The target is a UPF0033 domain-containing protein from Alphaproteobacteria.

Target sequence: MSEKTILDATGLKCPLPVLKLRKALEGLSIGEKIILHADDPVAPLDVEHFCKTAGHDLLNINQKENYVEFLISKN

Starting nanobody, numbered sequentially along the chain: QVQLQESGGGLVQPGGSLRLSCAASGFLSGSYLVYWVRQAPEKGLEWVSVIYGHGNKVYYADSVKGRFTVSRDNAKNTLYLQMNSLKPEDAAQYYCAKFGKGIRRSGGFVRGQGTQVTVSS

Here is the predicted structure of the unmutated complex.
Amino acid sequence: MSEKTILDATGLKCPLPVLKLRKALEGLSIGEKIILHADDPVAPLDVEHFCKTAGHDLLNINQKENYVEFLISKN
Amino acid sequence: QVQLQESGGGLVQPGGSLRLSCAASGFLSGSYLVYWVRQAPEKGLEWVSVIYGHGNKVYYADSVKGRFTVSRDNAKNTLYLQMNSLKPEDAAQYYCAKFGKGIRRSGGFVRGQGTQVTVSS
């Protein structure tokens, strides 16, 4: 089981969660995955839009009690 | 495979009310995010509300706070958008939408065909 980086963007408002995600993805190789946590109500829309426009895969979105967890794969 | 179907749109006068329905063809799990979004002609998609399945937290866009209310009927696997005090600027095609699983580059945002809301006197 590969170790995945968890980016904690809880408490941050748009556009900060996506900016943090973009910077982290620049450090990954194609095919590597990263987990993002965010609690801004619009973050799921921003993350989906970023992944679509930047060409990354948004593999999963899981709502947790106090935040949303995103699984992203770099392309 | 979950599909979403919106209904309940129509023509109302300013100040009127409508209730939109979003029927899901599969389980809405406790870890789901469902948006109501809307699109007026020649405009982009605007978020209206989001419901977080866990804890039933609902957030609203500022433009609809106090006028729109989301509720759900778990027995019917249906979400509702109660729209009160409707204004001409609320006229749009309304969609309920959720994120789907693992869609490469196409995004995971899945919506139905929508239901039209028209506000005029």

However plausible they look, the structures and binding effects described here are all computed predictions, not measurements.

## Trial 1: Two aromatic residues

What happens with Y52→I and F99→Y in the binder? Y52, in CDR2, rests against target Q63 and V68, while F99, in CDR3, meets target P44, L45, E48 and I61.

The variant is a poorer predicted binder than the starting design, which remains the current lead. It has no reliable modelled placement. Losing a ring at 52 or bringing a hydroxyl to a largely nonpolar patch could be responsible.

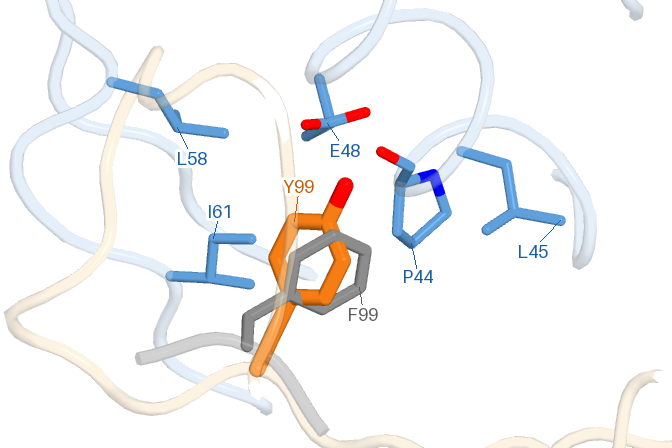
Binder edit F99→Y, with the old side chain gray, the new one orange, and target P44, L45, E48 and I61 blue. Only one of the repeated predictions is pictured each time, with dashes for its possible hydrogen bonds; the text goes by what most predictions agree on, which may be fewer bonds.

## Trial 2: Valine and arginine

Can the binder take L33→V with F99→R? L33, in CDR1, touches target P44 and Q63, sharing the proline with F99.

The pair is predicted to destabilize the complex and is dropped. The new contacts are uncertain. Arginine could in principle pair with target E48, but its charge may sit badly among the surrounding hydrophobic groups.

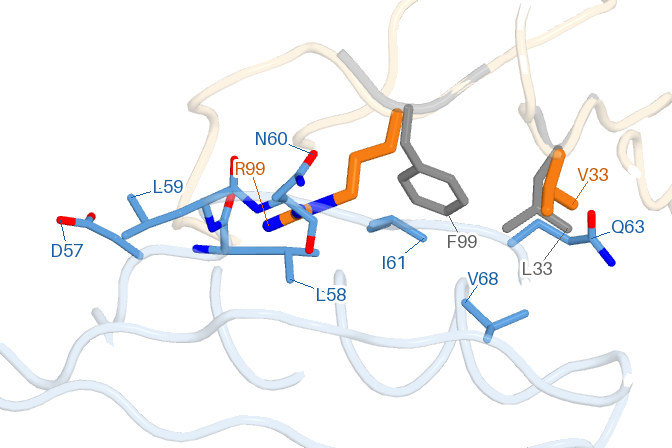
F99→R and L33→V, laid onto the earlier pose, with target D57 through I61, Q63 and V68.

## Trial 3: Neighbours in CDR2

How do Y52→L and G53→H fare? The binder's tyrosine covers target Q63 and V68, and the glycine just grazes Q63.

The modelled interface deteriorates, so neither edit stays. With no trustworthy pose, the cause is open: leucine lacks tyrosine's flat face, and histidine may crowd a loop where glycine needs little room.

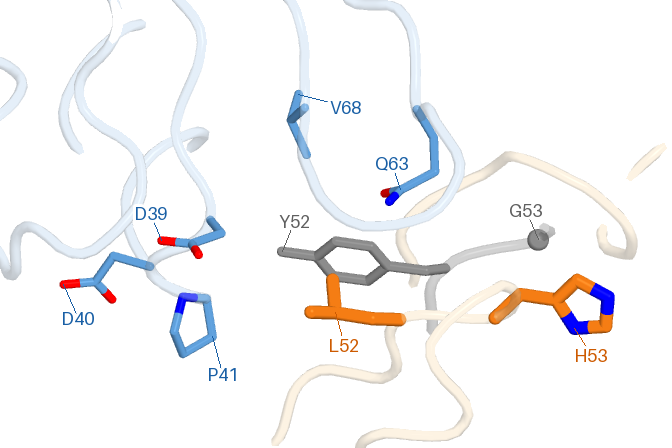
Y52→L and G53→H beside target P41, Q63 and V68.

## Trial 4: One tyrosine out, another in

What if Y35→M accompanies F99→Y? Binder Y35 hydrogen-bonds to the backbone of target P41 and, like F99, leans on the target's helical P44 and L45.

This combination is predicted to be damaging and is set aside. No dependable arrangement emerges. Methionine cannot reproduce tyrosine's hydrogen bond, a plausible cost, although F99→Y may also contribute.

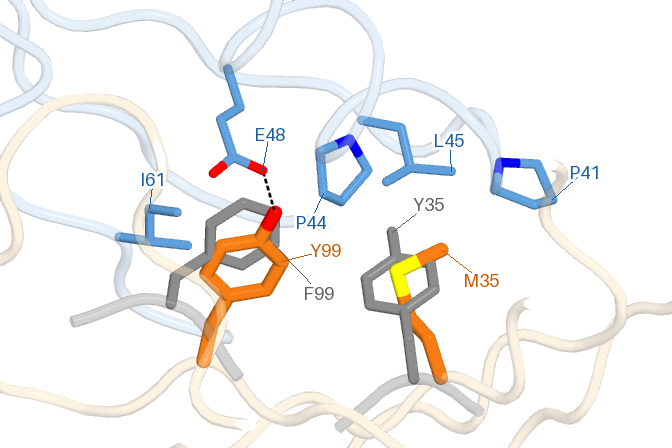
Y35→M and F99→Y with target P41, P44, L45 and E48.

## Trial 5: Leucines in CDR3

How does the complex respond to F99→L and F109→L? Both binder rings contact target L45 and E48, and F99 also reaches target P44 and I61.

The modelled interface improves, and this variant becomes the current lead. L99 retains target P44 and E48, while L109 retains E48. Those reduced contacts do not explain the gain, though smaller hydrophobic side chains may settle more easily against the helix.

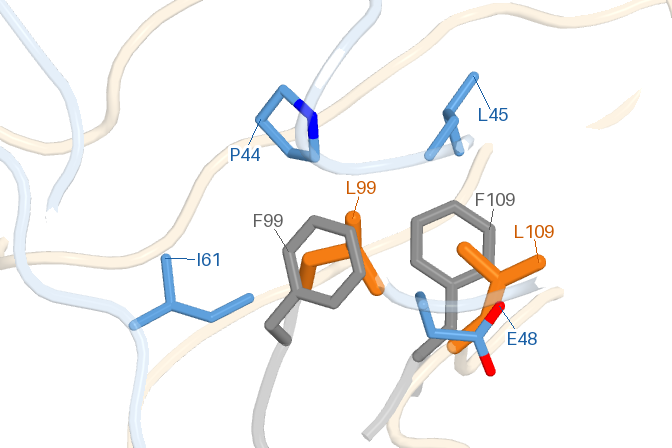
F99→L and F109→L against target P44, L45, E48 and I61.

## Trial 6: Serines in CDR2

What follows from Y52→S and H54→S? Both binder residues lie against target Q63, with Y52 extending to target V68.

The edits are predicted to be very harmful and are discarded. The binder's position becomes uncertain. Two short serines probably leave bare much of the strand surface that the rings cover.

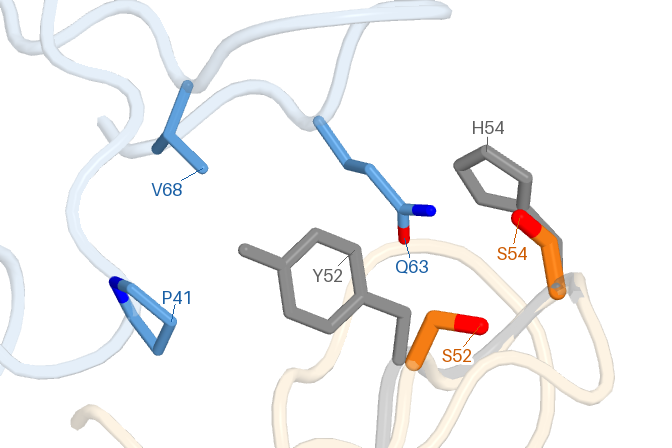
Y52→S and H54→S, laid onto the earlier pose, near target P41, Q63 and V68.

## Trial 7: Two hydroxyl groups

Does removing two hydroxyls, through Y35→F and Y52→F, matter? Binder Y35 bonds to the target's P41 backbone and touches its P44 and L45, while Y52 meets its Q63 and V68.

The result is a far poorer predicted binder, leaving the current lead in place. It cannot be positioned with confidence. Losing the bond to P41 is an appealing explanation, but neither edit is tested alone.

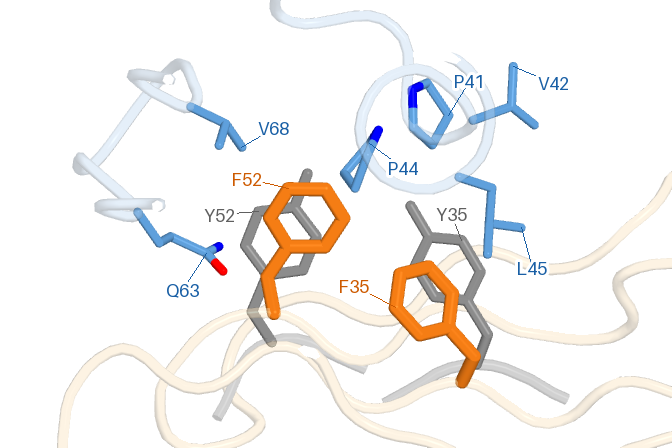
Y35→F and Y52→F with target P41, P44, L45, Q63 and V68.

## Trial 8: Valine and aspartate

What comes of pairing L33→V with S106→D? In the current lead, L33 contacts target P44, and S106 only brushes target K52 and D57.

The pair is predicted to be harmful and is not kept. No clear pose is available, but valine may fall short of the proline, and the added aspartate may repel target D57.

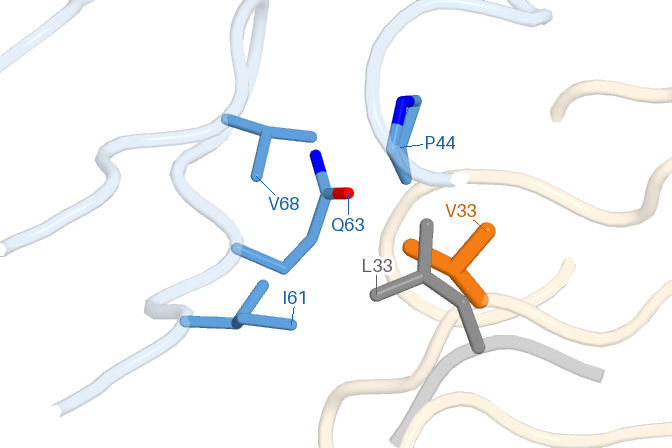
L33→V near target P44, I61, Q63 and V68.

## Trial 9: Revisiting the leucines

Would L99→F and L109→E suit the target helix? Binder L99 sits against target P44 and E48, and L109 also touches E48.

The modelled interface deteriorates sharply, so both leucines stay. The new geometry is unresolved. Since the starting design accommodates F99, suspicion falls more on E109, which could bring a negative charge up to target E48.

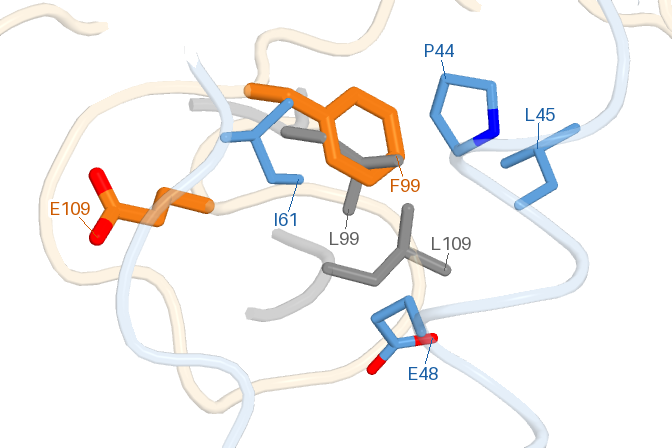
L99→F and L109→E beside target P44, L45, E48 and I61.

## Trial 10: Isoleucine and lysine

What about H54→I with L99→K? The binder's histidine rests on target Q63, and its leucine on target P44 and E48.

Together they are predicted to destabilize the complex severely, and both are dropped. There is no reliable pose to inspect. As with arginine earlier, burying a charge at 99 may cost more than attraction to E48 repays, though the histidine's loss could matter too.

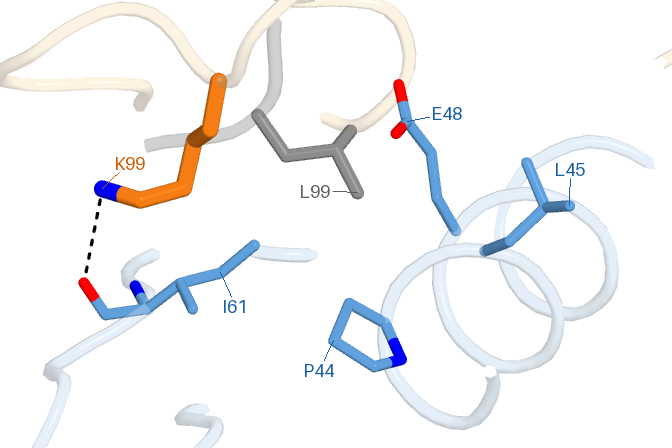
L99→K with target P44, L45, E48 and I61.

## Trial 11: Larger side chains in CDR3

Is there room for S106→R and G107→V? Binder S106 makes only glancing contact with target K52 and D57, as G107 does with target E48 and K52.

This is a far better predicted binder, and it becomes the current lead. R106 forms a salt bridge with target D57 and lies against L59. V107 makes a backbone-to-backbone hydrogen bond with target L58 and nestles against L58, N60 and I61. Elsewhere, binder S31 gains a bond to the target's I61 backbone.

The loop now appears to grip the edge of a target strand. Valine favors extended backbones, and arginine supplies both reach and a complementary charge, so each may contribute.

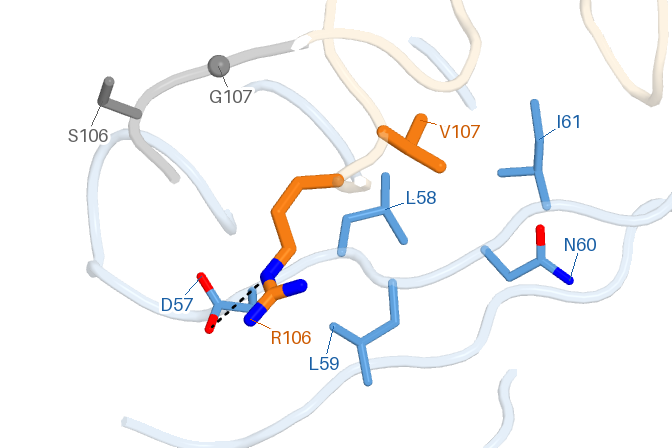
S106→R and G107→V along target D57 through I61, with the old binder laid onto the new pose.

## Trial 12: A tyrosine changes loops

What do Y52→S and G108→Y do together? Binder Y52 still covers target Q63 and V68, while G108 skims target E48.

They are predicted to be highly damaging and are not retained. S52 hardly reaches Q63, and Y108 engages E48 no more than glycine does. Binder S31 and H54 lose hydrogen bonds to target I61 and Q63, and binder Y35 leaves target P44. The binder seems to give up packing without gaining any in return.

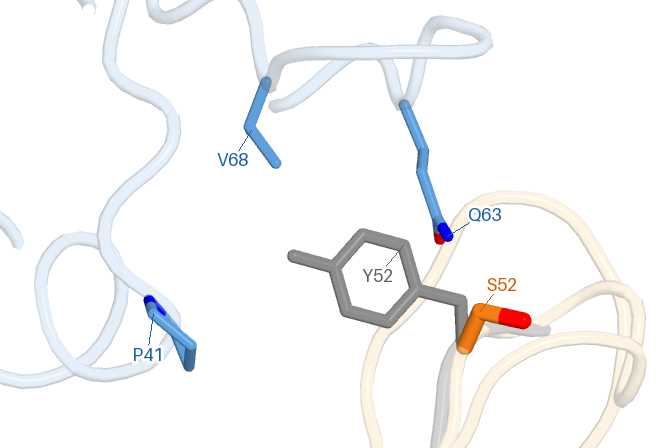
Y52→S near target P41, Q63 and V68.

## Trial 13: Asparagine and threonine

How does the binder handle S31→N and Y52→T? S31 hydrogen-bonds to the backbones of target I61 and Q63, and Y52 contacts target Q63 and V68.

The pair is predicted to be tolerated, with no clear gain, so the current lead stands. N31 only grazes target I61 and N62, and binder H54 loses its backbone bond to Q63. T52 stays against Q63, however, suggesting that threonine's extra methyl preserves contact that serine cannot.

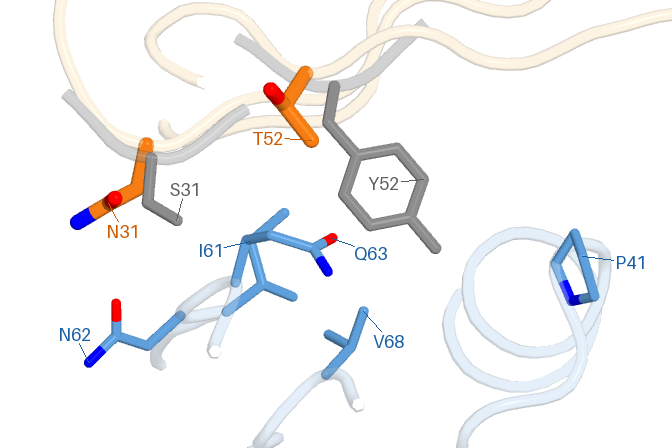
S31→N and Y52→T with target I61, N62, Q63 and V68.

## Trial 14: Glutamate and phenylalanine

Where do L33→E and L99→F take the design? Both binder leucines touch target P44, and L99 now also reaches target L45, E48 and I61.

The modelled interface deteriorates, and the leucines remain. F99 keeps the same partners, but E33 contacts target Q63 instead of P44. Although binder W47 picks up target L45, binder Y35 loses its hold on target P41 and P44, and S31 its bond to target I61. A charge at 33 may unsettle the packing around the prolines.

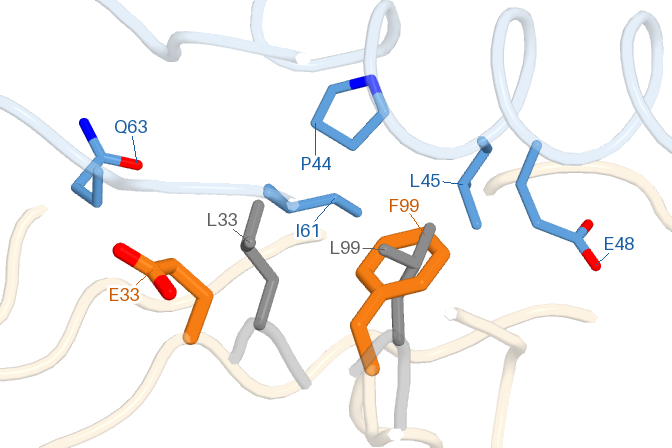
L33→E and L99→F beside target P44, L45, E48, I61 and Q63.

## Trial 15: Two other tyrosines

Do Y32→T and Y59→F make a difference? Binder Y32 bonds to target Q63 through its own backbone, and Y59 rests on target P41.

The edits are predicted to be harmless but bring no advantage, and are not carried forward. F59 still covers P41, suggesting the ring suffices there. T32 has no stable target contact, and binder S31 and H54 lose bonds to target I61 and Q63. The contacts do not explain why this costs so little.

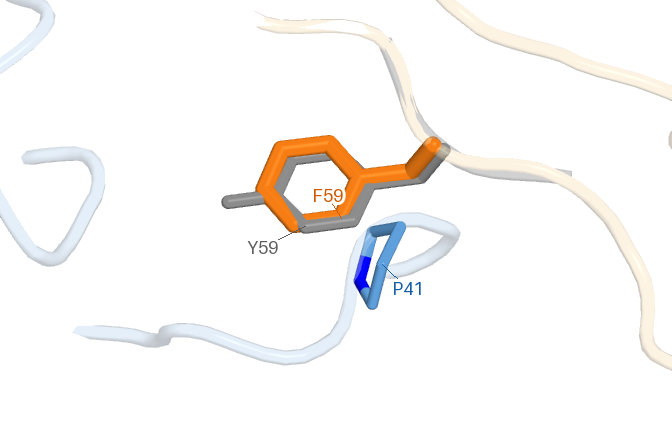
Y59→F against target P41.

## Trial 16: Neighbours in CDR1

What if S31→N comes with Y32→D? Binder S31 bonds to the target backbone at I61 and Q63, while Y32's backbone bonds to Q63.

This pair is predicted to stabilize the complex and joins the current lead. N31 bonds to Q63 through its own backbone, and D32 only brushes that residue. Binder L33 gains contact with Q63, while Y35 loses target P44. CDR1 may settle more comfortably, but these mixed changes offer no clear explanation.

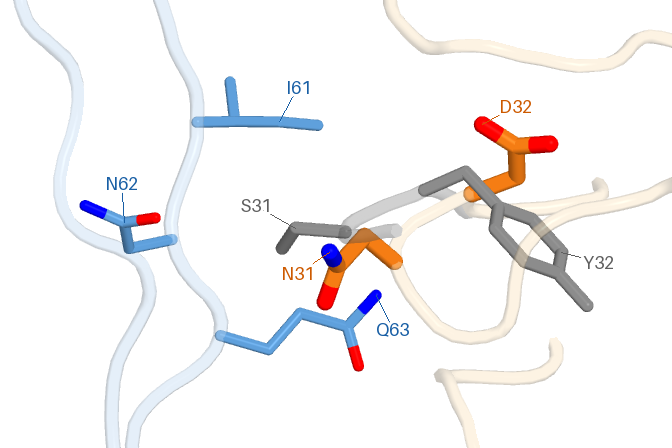
S31→N and Y32→D with target I61, N62 and Q63.

## Trial 17: Two hydrophobic substitutions

How do G53→M and R106→I play out? Binder G53 makes a backbone hydrogen bond to target Q63, and R106 pairs with target D57 while touching L59.

The variant is a much poorer predicted binder and is set aside. I106 bonds backbone to backbone with target L58 and contacts L58 and I61, but the salt bridge is gone. M53 scarcely meets Q63, binder N31 shifts to target I61 and N62, and binder L33 loses target P44 and Q63. Both the missing charge and the added bulk at 53 could contribute.

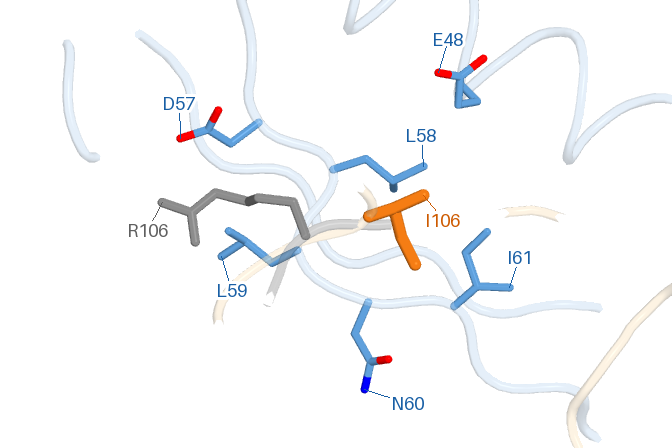
R106→I with target E48 and D57 through I61.

## Trial 18: Serine and glutamate

What is the effect of Y52→S alongside G108→E? Binder Y52 lies over target Q63 and V68, and G108 lightly touches target E48.

The combination is predicted to be harmful, so the current lead holds. S52 has no steady partner, and E108 only grazes E48. Binder L109 gains a backbone bond to E48, but N31 loses its bond to target Q63. Lost packing at 52 and neighbouring negative charges are both plausible causes.

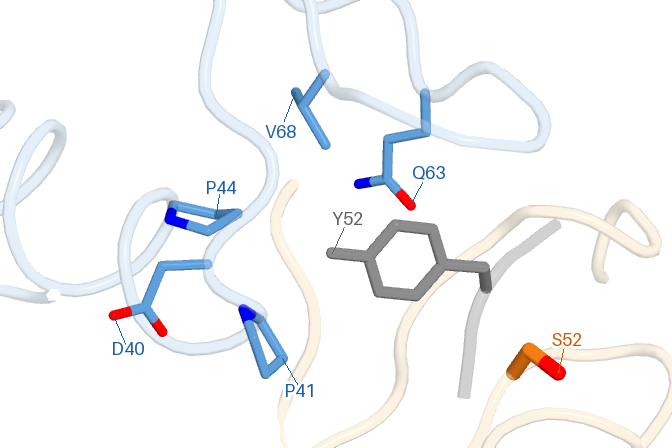
Y52→S with target P41, P44, Q63 and V68.

## What this target wants

The best design overall comes from trial 16. It carries S31→N, Y32→D, F99→L, S106→R, G107→V and F109→L, and is a far better predicted binder than the start, with a confidently modelled interface.

Final sequence: QVQLQESGGGLVQPGGSLRLSCAASGFLSGNDLVYWVRQAPEKGLEWVSVIYGHGNKVYYADSVKGRFTVSRDNAKNTLYLQMNSLKPEDAAQYYCAKLGKGIRRRVGLVRGQGTQVTVSS

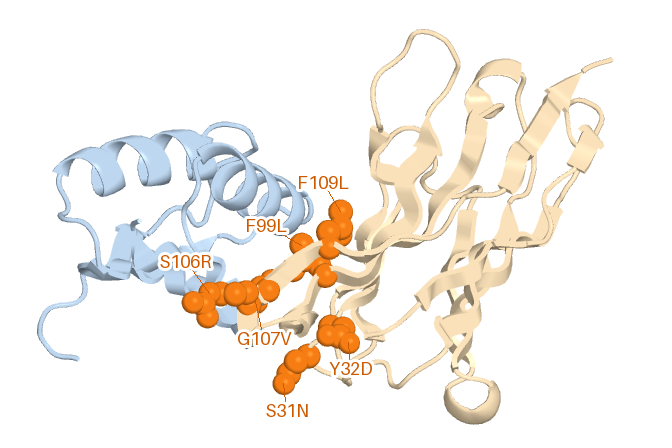
The whole final complex, with the target pale blue, the binder pale orange, and side chains that differ from the start as orange spheres.

The predictions favor a CDR3 that engages the target strand from D57 to I61. Arginine at binder position 106 complements target D57, while valine at 107 combines close packing with a backbone bond to target L58. Against the target helix around P44, L45 and E48, they favor leucines at binder positions 99 and 109. These edits arrive in pairs, so the credit is shared.

Around target P41 and P44, the favored binder keeps hydrophobic L33, the hydrogen-bonding tyrosine at 35, and aromatic rings at 47 and 59. Target Q63 is held by backbone bonds from binder N31 and G53 and by packing from Y52, where threonine is tolerated in one pairing.

The predictions argue against charges at binder positions 33, 99 and 109, serine at 52, replacing Y35 or R106, and enlarging G53 or G108. Each warning comes from paired edits, so it marks a likely risk whose individual cost is unknown.